A tyrosine on a loop, with basic residues and a hydrophobic helix nearby, marks the site considered here on the Tubby C-terminal domain-containing protein from Psychrobacillus.

Target sequence: MANYTYEQPVNIAENPKTPVYNERGEVVFIFQRYYSNGLKKRLDKIMDYRYFLIYNVYDSNENLICMCKKLSRKGRVYFEVYDYINENKYLVAYDKWKELVPDLLISDGNVQIKLDKEMEDWSKFIYNDSEIAKWKAELNDLFKIQLEVNDNSPVNNVGFYIAISQCVLFIGS

Starting design, a 67-residue minibinder: SMEEEIVDAVYEVLEAVSNGMRGQNTLEAIRMVLEQVEKVEGLSEESEKFLKEASKYLEKVAKELSQ

Predicted starting complex, target first:
Amino acid sequence: MANYTYEQPVNIAENPKTPVYNERGEVVFIFQRYYSNGLKKRLDKIMDYRYFLIYNVYDSNENLICMCKKLSRKGRVYFEVYDYINENKYLVAYDKWKELVPDLLISDGNVQIKLDKEMEDWSKFIYNDSEIAKWKAELNDLFKIQLEVNDNSPVNNVGFYIAISQCVLFIGS
Amino acid sequence: SMEEEIVDAVYEVLEAVSNGMRGQNTLEAIRMVLEQVEKVEGLSEESEKFLKEASKYLEKVAKELSQ
Repeated sequence: MANYTYEQPVNIAENPKTPVYNERGEVVFIFQRYYSNGLKKRLDKIMDYRYFLIYNVYDSNENLICMCKKLSRKGRVYFEVYDYINENKYLVAYDKWKELVPDLLISDGNVQIKLDKEMEDWSKFIYNDSEIAKWKAELNDLFKIQLEVNDNSPVNNVGFYIAISQCVLFIGS
Repeated sequence: SMEEEIVDAVYEVLEAVSNGMRGQNTLEAIRMVLEQVEKVEGLSEESEKFLKEASKYLEKVAKELSQ
């Protein structure tokens, strides 16, 4: 089991690199929002940063290890996730509607991971009915995030959980 | 490609409208994306058809928001 902490940037428009800390206070990952062009960046600001969602996650040496990208033109498929460490791709889709917040299914065709998203409690990644990771956001002027990744996870790239949680934070608000 | 970037941007604006985004920000987003659609060249037949229909709808929405 590994624990990580980080704070959401106060000013999304500045698009800062955001450090992710381990339990010893060391920077072990970095993430950053990505725009493929200036039009999308300008539109995203107007649209409250909810529609042009791409997050890149890097290791402490700034090597790209994971990317999560919102897919345009998709009904139930929300995101594409690329794990650069294992060279594997996942799709994230709406599984079913629960009130105001949908449950999500993450799959590469072989592995299926359910994401039970919560607003004011732990959001959980579930594989074979077991919790493999969870994250929680505290709502304040600086959004503090706690992330736990369990040893029983089929995905060993921690950037997978960081990238997905960053993108899904903007769904349902 | 520029074609894909503009088509993606139009889809996201359509999604925001369908989610209930209204008001001055909506009008500004519609105008911005339609301006780019007018500039784009070398469209595939599929993209041209989509952008034509999407623009027609978004112009209707912008007109309603302006009244």

In the starting model, the binder's first helix ran past that tyrosine, Tyr51, and the target's Lys40 and Lys70, while its second helix lay against the target's Leu39, Leu43, Ile46 and Met47. All structures were computed, and each verdict reflects a prediction about the interface, not a measured affinity. Every step altered the incumbent, the best design up to that point, and was judged against it.

The first step, Asn19Ile, replaced a first-helix residue that hydrogen-bonded to the target's Tyr51. Predicted affinity fell sharply. The variant could not be placed reliably on the target, perhaps because isoleucine has no polar side-chain group to offer the tyrosine.

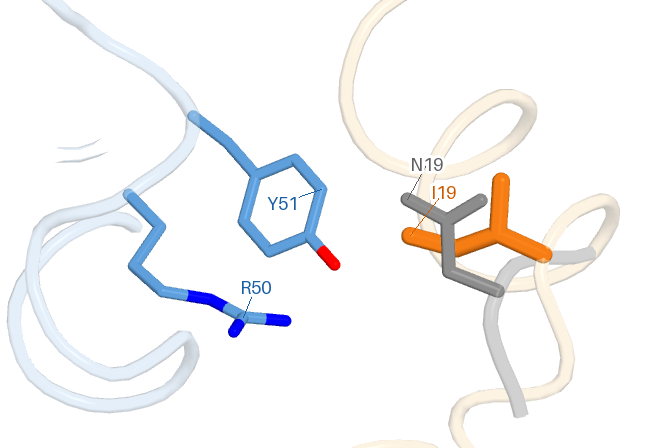
Asn19Ile, with the old side chain in gray, the new one in orange, and the target's Arg50 and Tyr51 in blue. Here and below, any dashes link polar atoms that lie close in one sampled model; the description keeps to bonds found in a majority of the models.

Glu5Lys altered a first-helix glutamate that hydrogen-bonded to the target's Ser36 and Asn37 and formed a salt bridge with its Lys40. The variant was predicted to bind far worse. No dependable binding mode emerged, and repulsion between the new lysine and Lys40 is a likely cause.

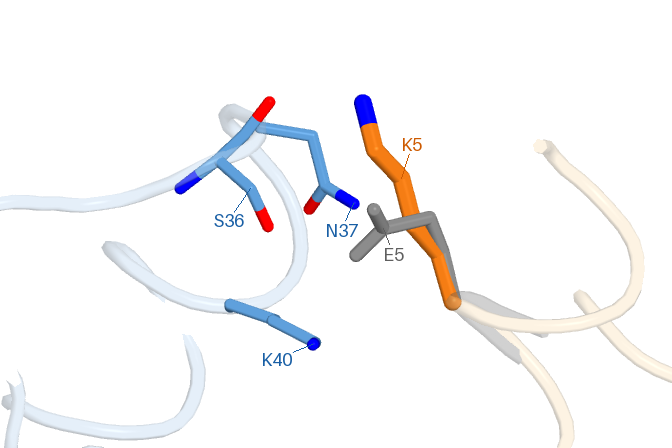
Glu5Lys, superimposed on the incumbent's pose, with the target's Ser36, Asn37 and Lys40.

Asn19Glu returned to the binder's hydrogen-bonding partner for target Tyr51. Again predicted affinity dropped steeply, and the binder's placement was uncertain. Since both a hydrophobic and a longer acidic replacement fared badly, the position seems to suit a short, neutral amide.

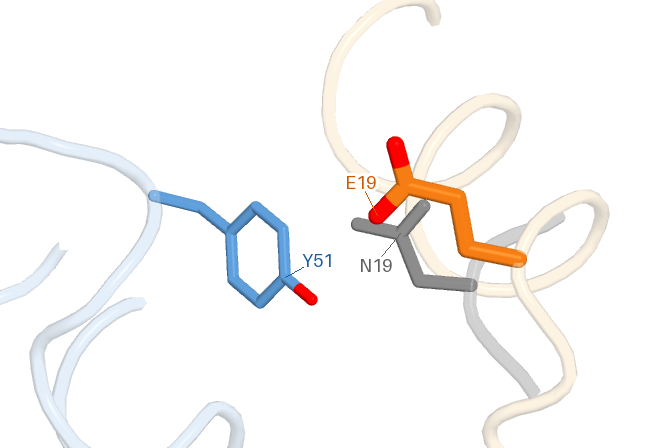
Asn19Glu, overlaid on the incumbent's pose, beside the target's Tyr51.

In the second helix, Gln36Glu changed a residue that rested against the target's Leu39. This design was predicted to bind better and became the incumbent. Glu36 kept the leucine contact and added a salt bridge to the target's Arg42, which suggests a benefit from supplying a complementary charge with almost no change of shape.

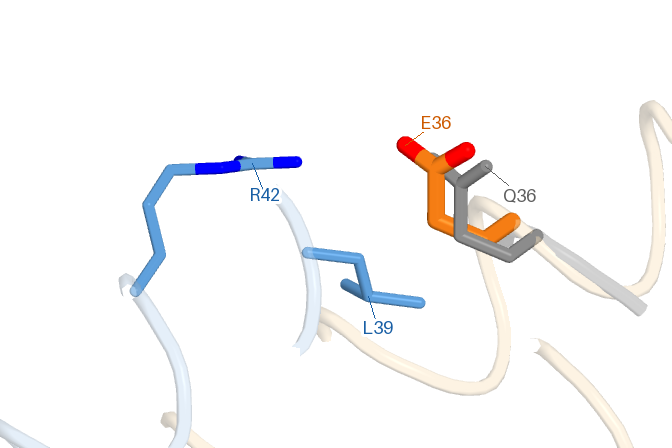
Gln36Glu with the target's Leu39 and Arg42.

Met21Glu concerned the loop between the two helices, where the binder's methionine lay against the target's Met47. Predicted affinity fell by a wide margin. The glutamate formed a salt bridge with the target's Arg50 and both touched and hydrogen-bonded to its Tyr51, but left Met47. The new polar interactions apparently did not repay the loss of hydrophobic contact.

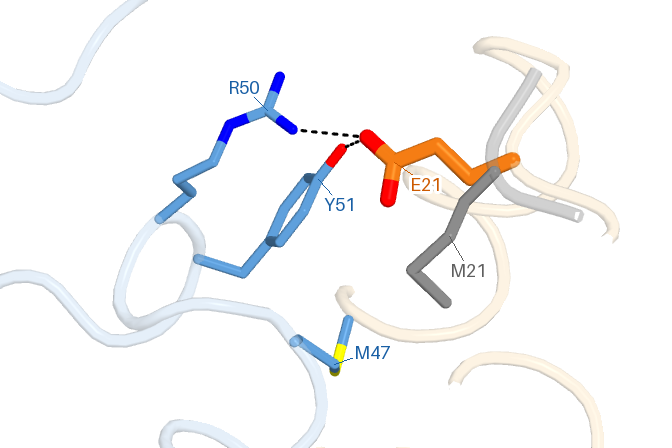
Met21Glu among the target's Met47, Arg50 and Tyr51.

Val13Leu enlarged a first-helix residue seated against the target's Leu43 and Met47. The variant was predicted to bind much worse and had no trustworthy pose. Both side chains are hydrophobic, so the difficulty was probably one of size or branching.

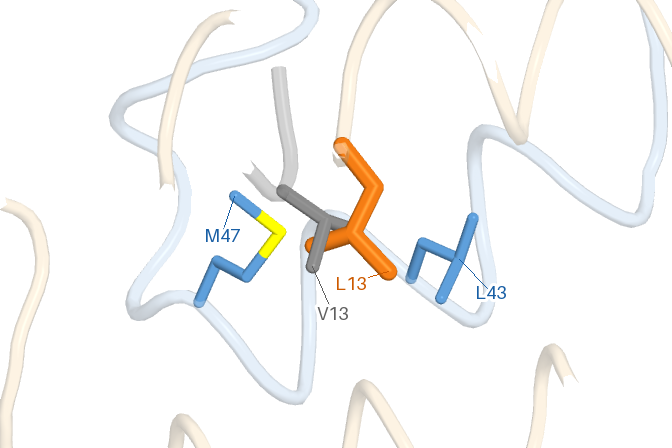
Val13Leu with the target's Leu43 and Met47.

Glu15Lys reversed the charge of a first-helix residue that lay against the target's Tyr51 and paired with its Lys70. A large fall in predicted affinity followed. The new lysine sat close to Lys70, and the hydrogen bond from the binder's Asn19 to Tyr51 disappeared. Repulsion and the lost bond plausibly outweighed the hydrophobic contacts gained by the binder's Ala9 and Val33.

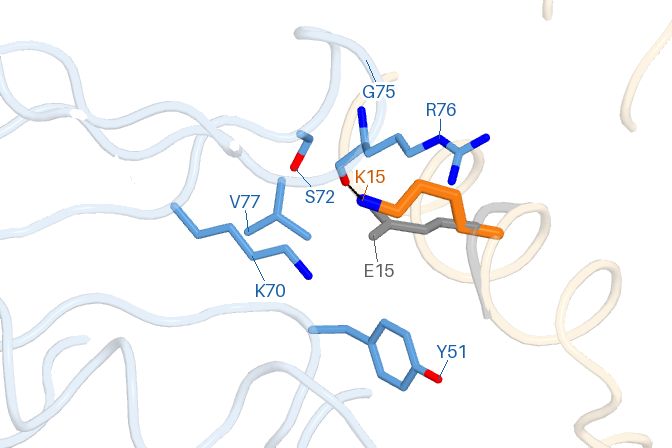
Glu15Lys with target residues including Tyr51, Lys70 and Ser72.

Glu4Trp/Glu15Thr replaced two first-helix glutamates, one only grazing the target's Arg73 and the other engaging its Tyr51 and Lys70. The pair was predicted to bind far worse. The modelled complex was too uncertain to interpret, and the loss could not be assigned to either change.

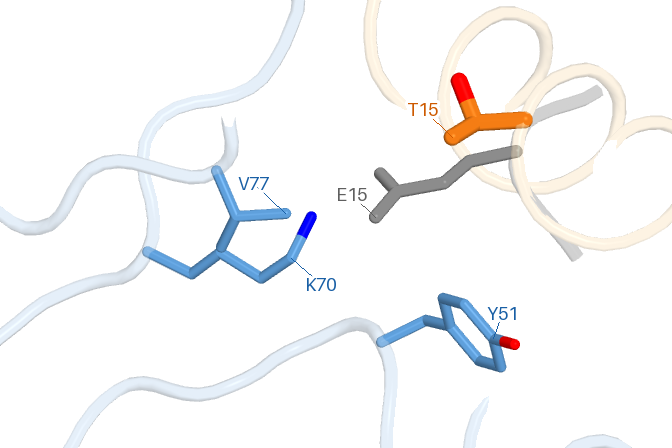
Glu15Thr, superimposed on the incumbent's pose, with the target's Tyr51, Lys70 and Val77.

Glu15Phe put an aromatic ring in place of the same partner of target Tyr51 and Lys70. Predicted affinity fell, though less severely than with lysine. The ring lay against the target's Tyr51, Ser72 and Val77, but the salt bridge was gone, and the binder's Glu12 and Asn19 lost their interactions with Tyr51. The added packing may have offered partial compensation.

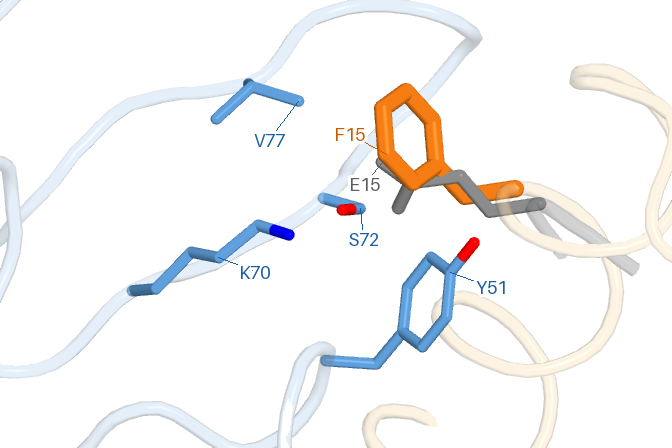
Glu15Phe with the target's Tyr51, Lys70, Ser72 and Val77.

Ala9Met/Glu15Ile changed a first-helix alanine touching the target's Phe52, along with the glutamate beside its Tyr51 and Lys70. This variant was predicted to bind much worse. Met9 reached the target's Leu39, Lys40 and Leu43 as well as Phe52, whereas Ile15 scarcely met Tyr51 and the binder's Asn19 again lost its hydrogen bond. Disturbance around the tyrosine may have contributed, although neither change was tested alone.

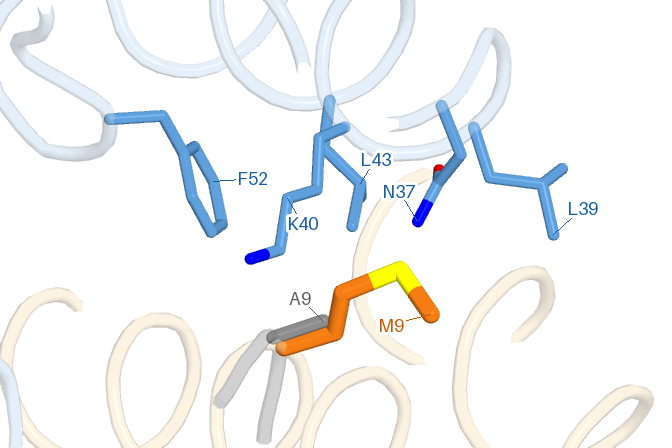
Ala9Met among the target's Asn37, Leu39, Lys40, Leu43 and Phe52.

Glu15Ser shortened the side chain that had spanned the target's Tyr51 and Lys70. Predicted affinity fell heavily. Serine made no lasting contact with the target, and the bond between binder Asn19 and Tyr51 was lost once more, suggesting that position 15 also influences how its neighbors meet the tyrosine.

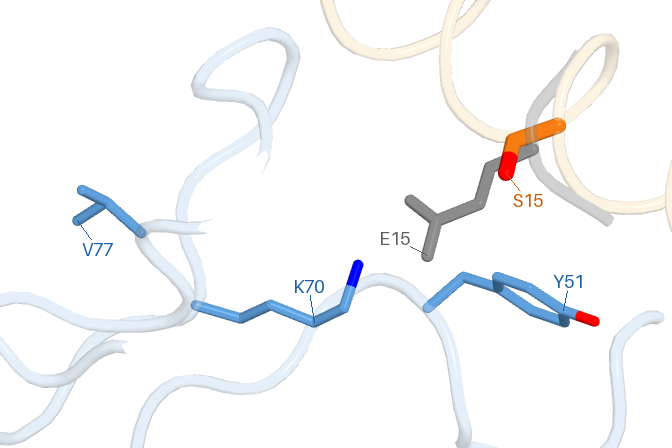
Glu15Ser with the target's Tyr51, Lys70 and Val77.

Near the binder's amino terminus, Met2Glu replaced a residue that only brushed the target's Asn37. Predicted affinity rose, and the change joined Glu36 in the incumbent. Glu2 had no persistent partner on the target. The binder's Val33 gained contact with target Leu43, but it had also done so in poorer variants, so the contacts do not explain the result. Extra negative charge may suit both the start of a helix and this basic site.

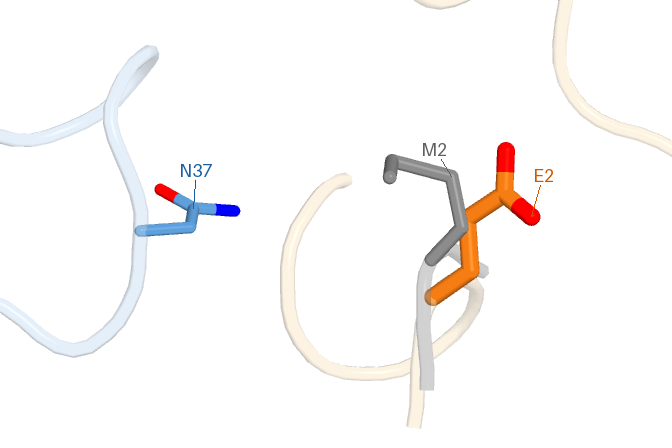
Met2Glu near the target's Asn37.

Asn25Val altered a second-helix residue lying against the target's Ile46. The design was predicted to bind far worse. Valine hardly reached Ile46, which also lost contact with the binder's Met32 while gaining it with Ala29. These modest rearrangements do not readily account for so large a fall.

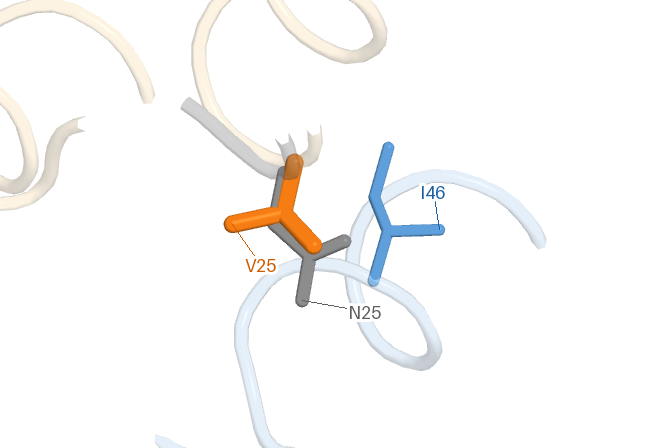
Asn25Val beside the target's Ile46.

Val13Leu was then applied to the incumbent carrying Glu2, in which the valine still met the target's Leu43 and Met47. Predicted affinity again fell steeply. The binder shifted, leaving Leu13 in marginal contact with Met47, and its Glu5 lost the bonds to target Ser36 and Lys40, the latter now pairing with binder Glu12. Leucine probably could not fit the valine's space without displacing the helix.

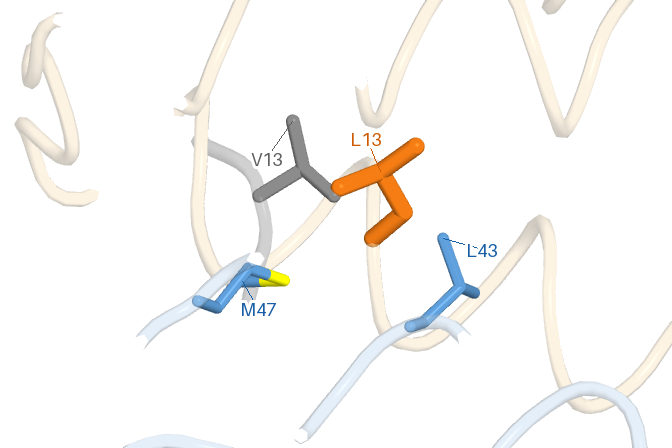
Val13Leu in the design carrying Glu2, with the target's Leu43 and Met47.

Glu5Ile/Tyr11Trp changed the glutamate engaging the target's Ser36, Asn37 and Lys40, together with a first-helix tyrosine lying along its Ser72, Arg73 and Lys74. The combination was predicted to bind much worse. Ile5 retained only the Asn37 contact, and Trp11 no longer reached Lys74. Loss of the polar bonds at position 5 would agree with the Glu5Lys result, but the tryptophan may share responsibility.

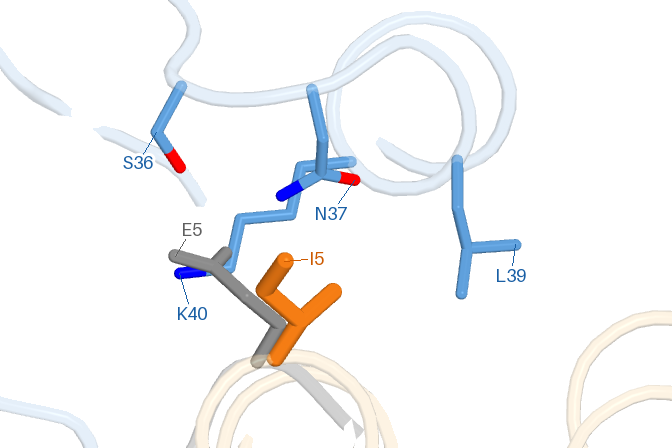
Glu5Ile with the target's Ser36, Asn37, Leu39 and Lys40.

Asp8Glu/Glu15Asn lengthened a first-helix acid that paired with the target's Lys40 and touched its Ser72, and neutralized the partner of its Tyr51 and Lys70. The variant was predicted to bind better, and both changes were kept. Glu8 preserved the aspartate's contacts, while Asn15 stayed against Tyr51 without the salt bridge. The binder's Tyr11 gained a hydrogen bond to the backbone of target Arg73, and its Ala29 replaced Asn25 and Met32 against target Ile46. Binder Asn19 retained the Tyr51 bond that every other interpretable variant at position 15 had lost. This may have made the salt bridge dispensable here, though neither change can be credited separately.

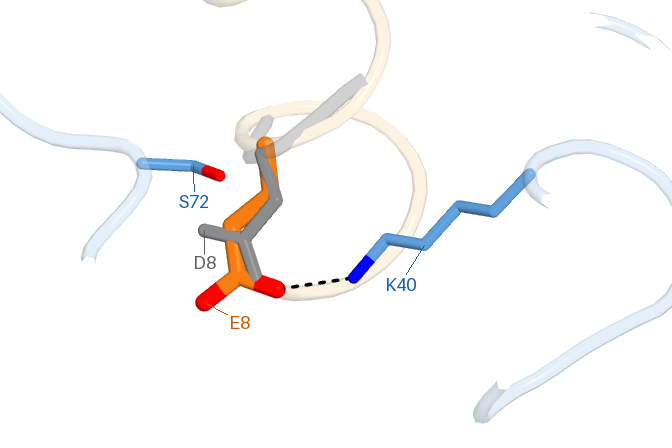
Asp8Glu with the target's Lys40 and Ser72.

The best design of the series thus carried Met2Glu/Asp8Glu/Glu15Asn/Gln36Glu. It was predicted to bind far better than the starting design, and its interface was modelled with confidence.

Final sequence: SEEEEIVEAVYEVLNAVSNGMRGQNTLEAIRMVLEEVEKVEGLSEESEKFLKEASKYLEKVAKELSQ

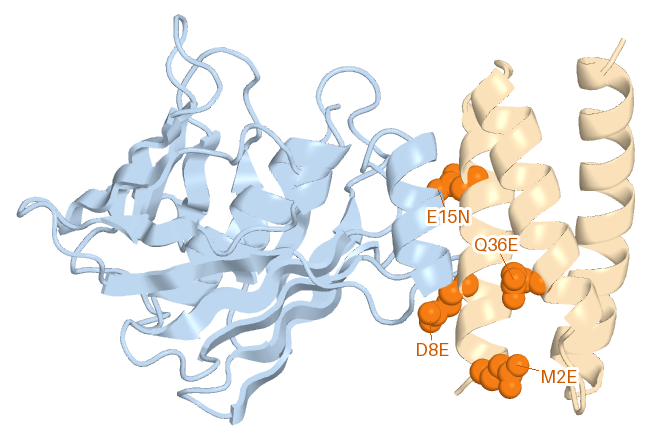
The final complex, with the target in pale blue, the binder in pale orange, and side chains differing from the start as orange spheres.

Taken together, the predictions favored a first helix that presents acids to the target's lysines, with binder Glu5 and Glu8 facing Lys40 and Glu12 facing Lys70, while binder Tyr11 lies along the target loop from Ser72 to Lys74. Around the target's Tyr51, they favored Asn19 as a hydrogen-bonding partner and a residue at position 15 that preserves this bond, either glutamate or, alongside Glu8, asparagine. The target's hydrophobic helix was best covered by the binder's compact Val13, together with Met21, Ala29 and Met32. Glutamate was also preferred at binder positions 2 and 36, although the first made no stable contact and the second's salt bridge to target Arg42 was absent from the final model.

The predictions disfavored lysine opposite the target's lysines, leucine at binder position 13, valine at 25, an acid in place of Met21, and either replacement of Asn19. New contacts were a poor guide to predicted affinity when they came at the expense of the hydrogen bond between binder Asn19 and target Tyr51, or of the hydrophobic cover on target Met47.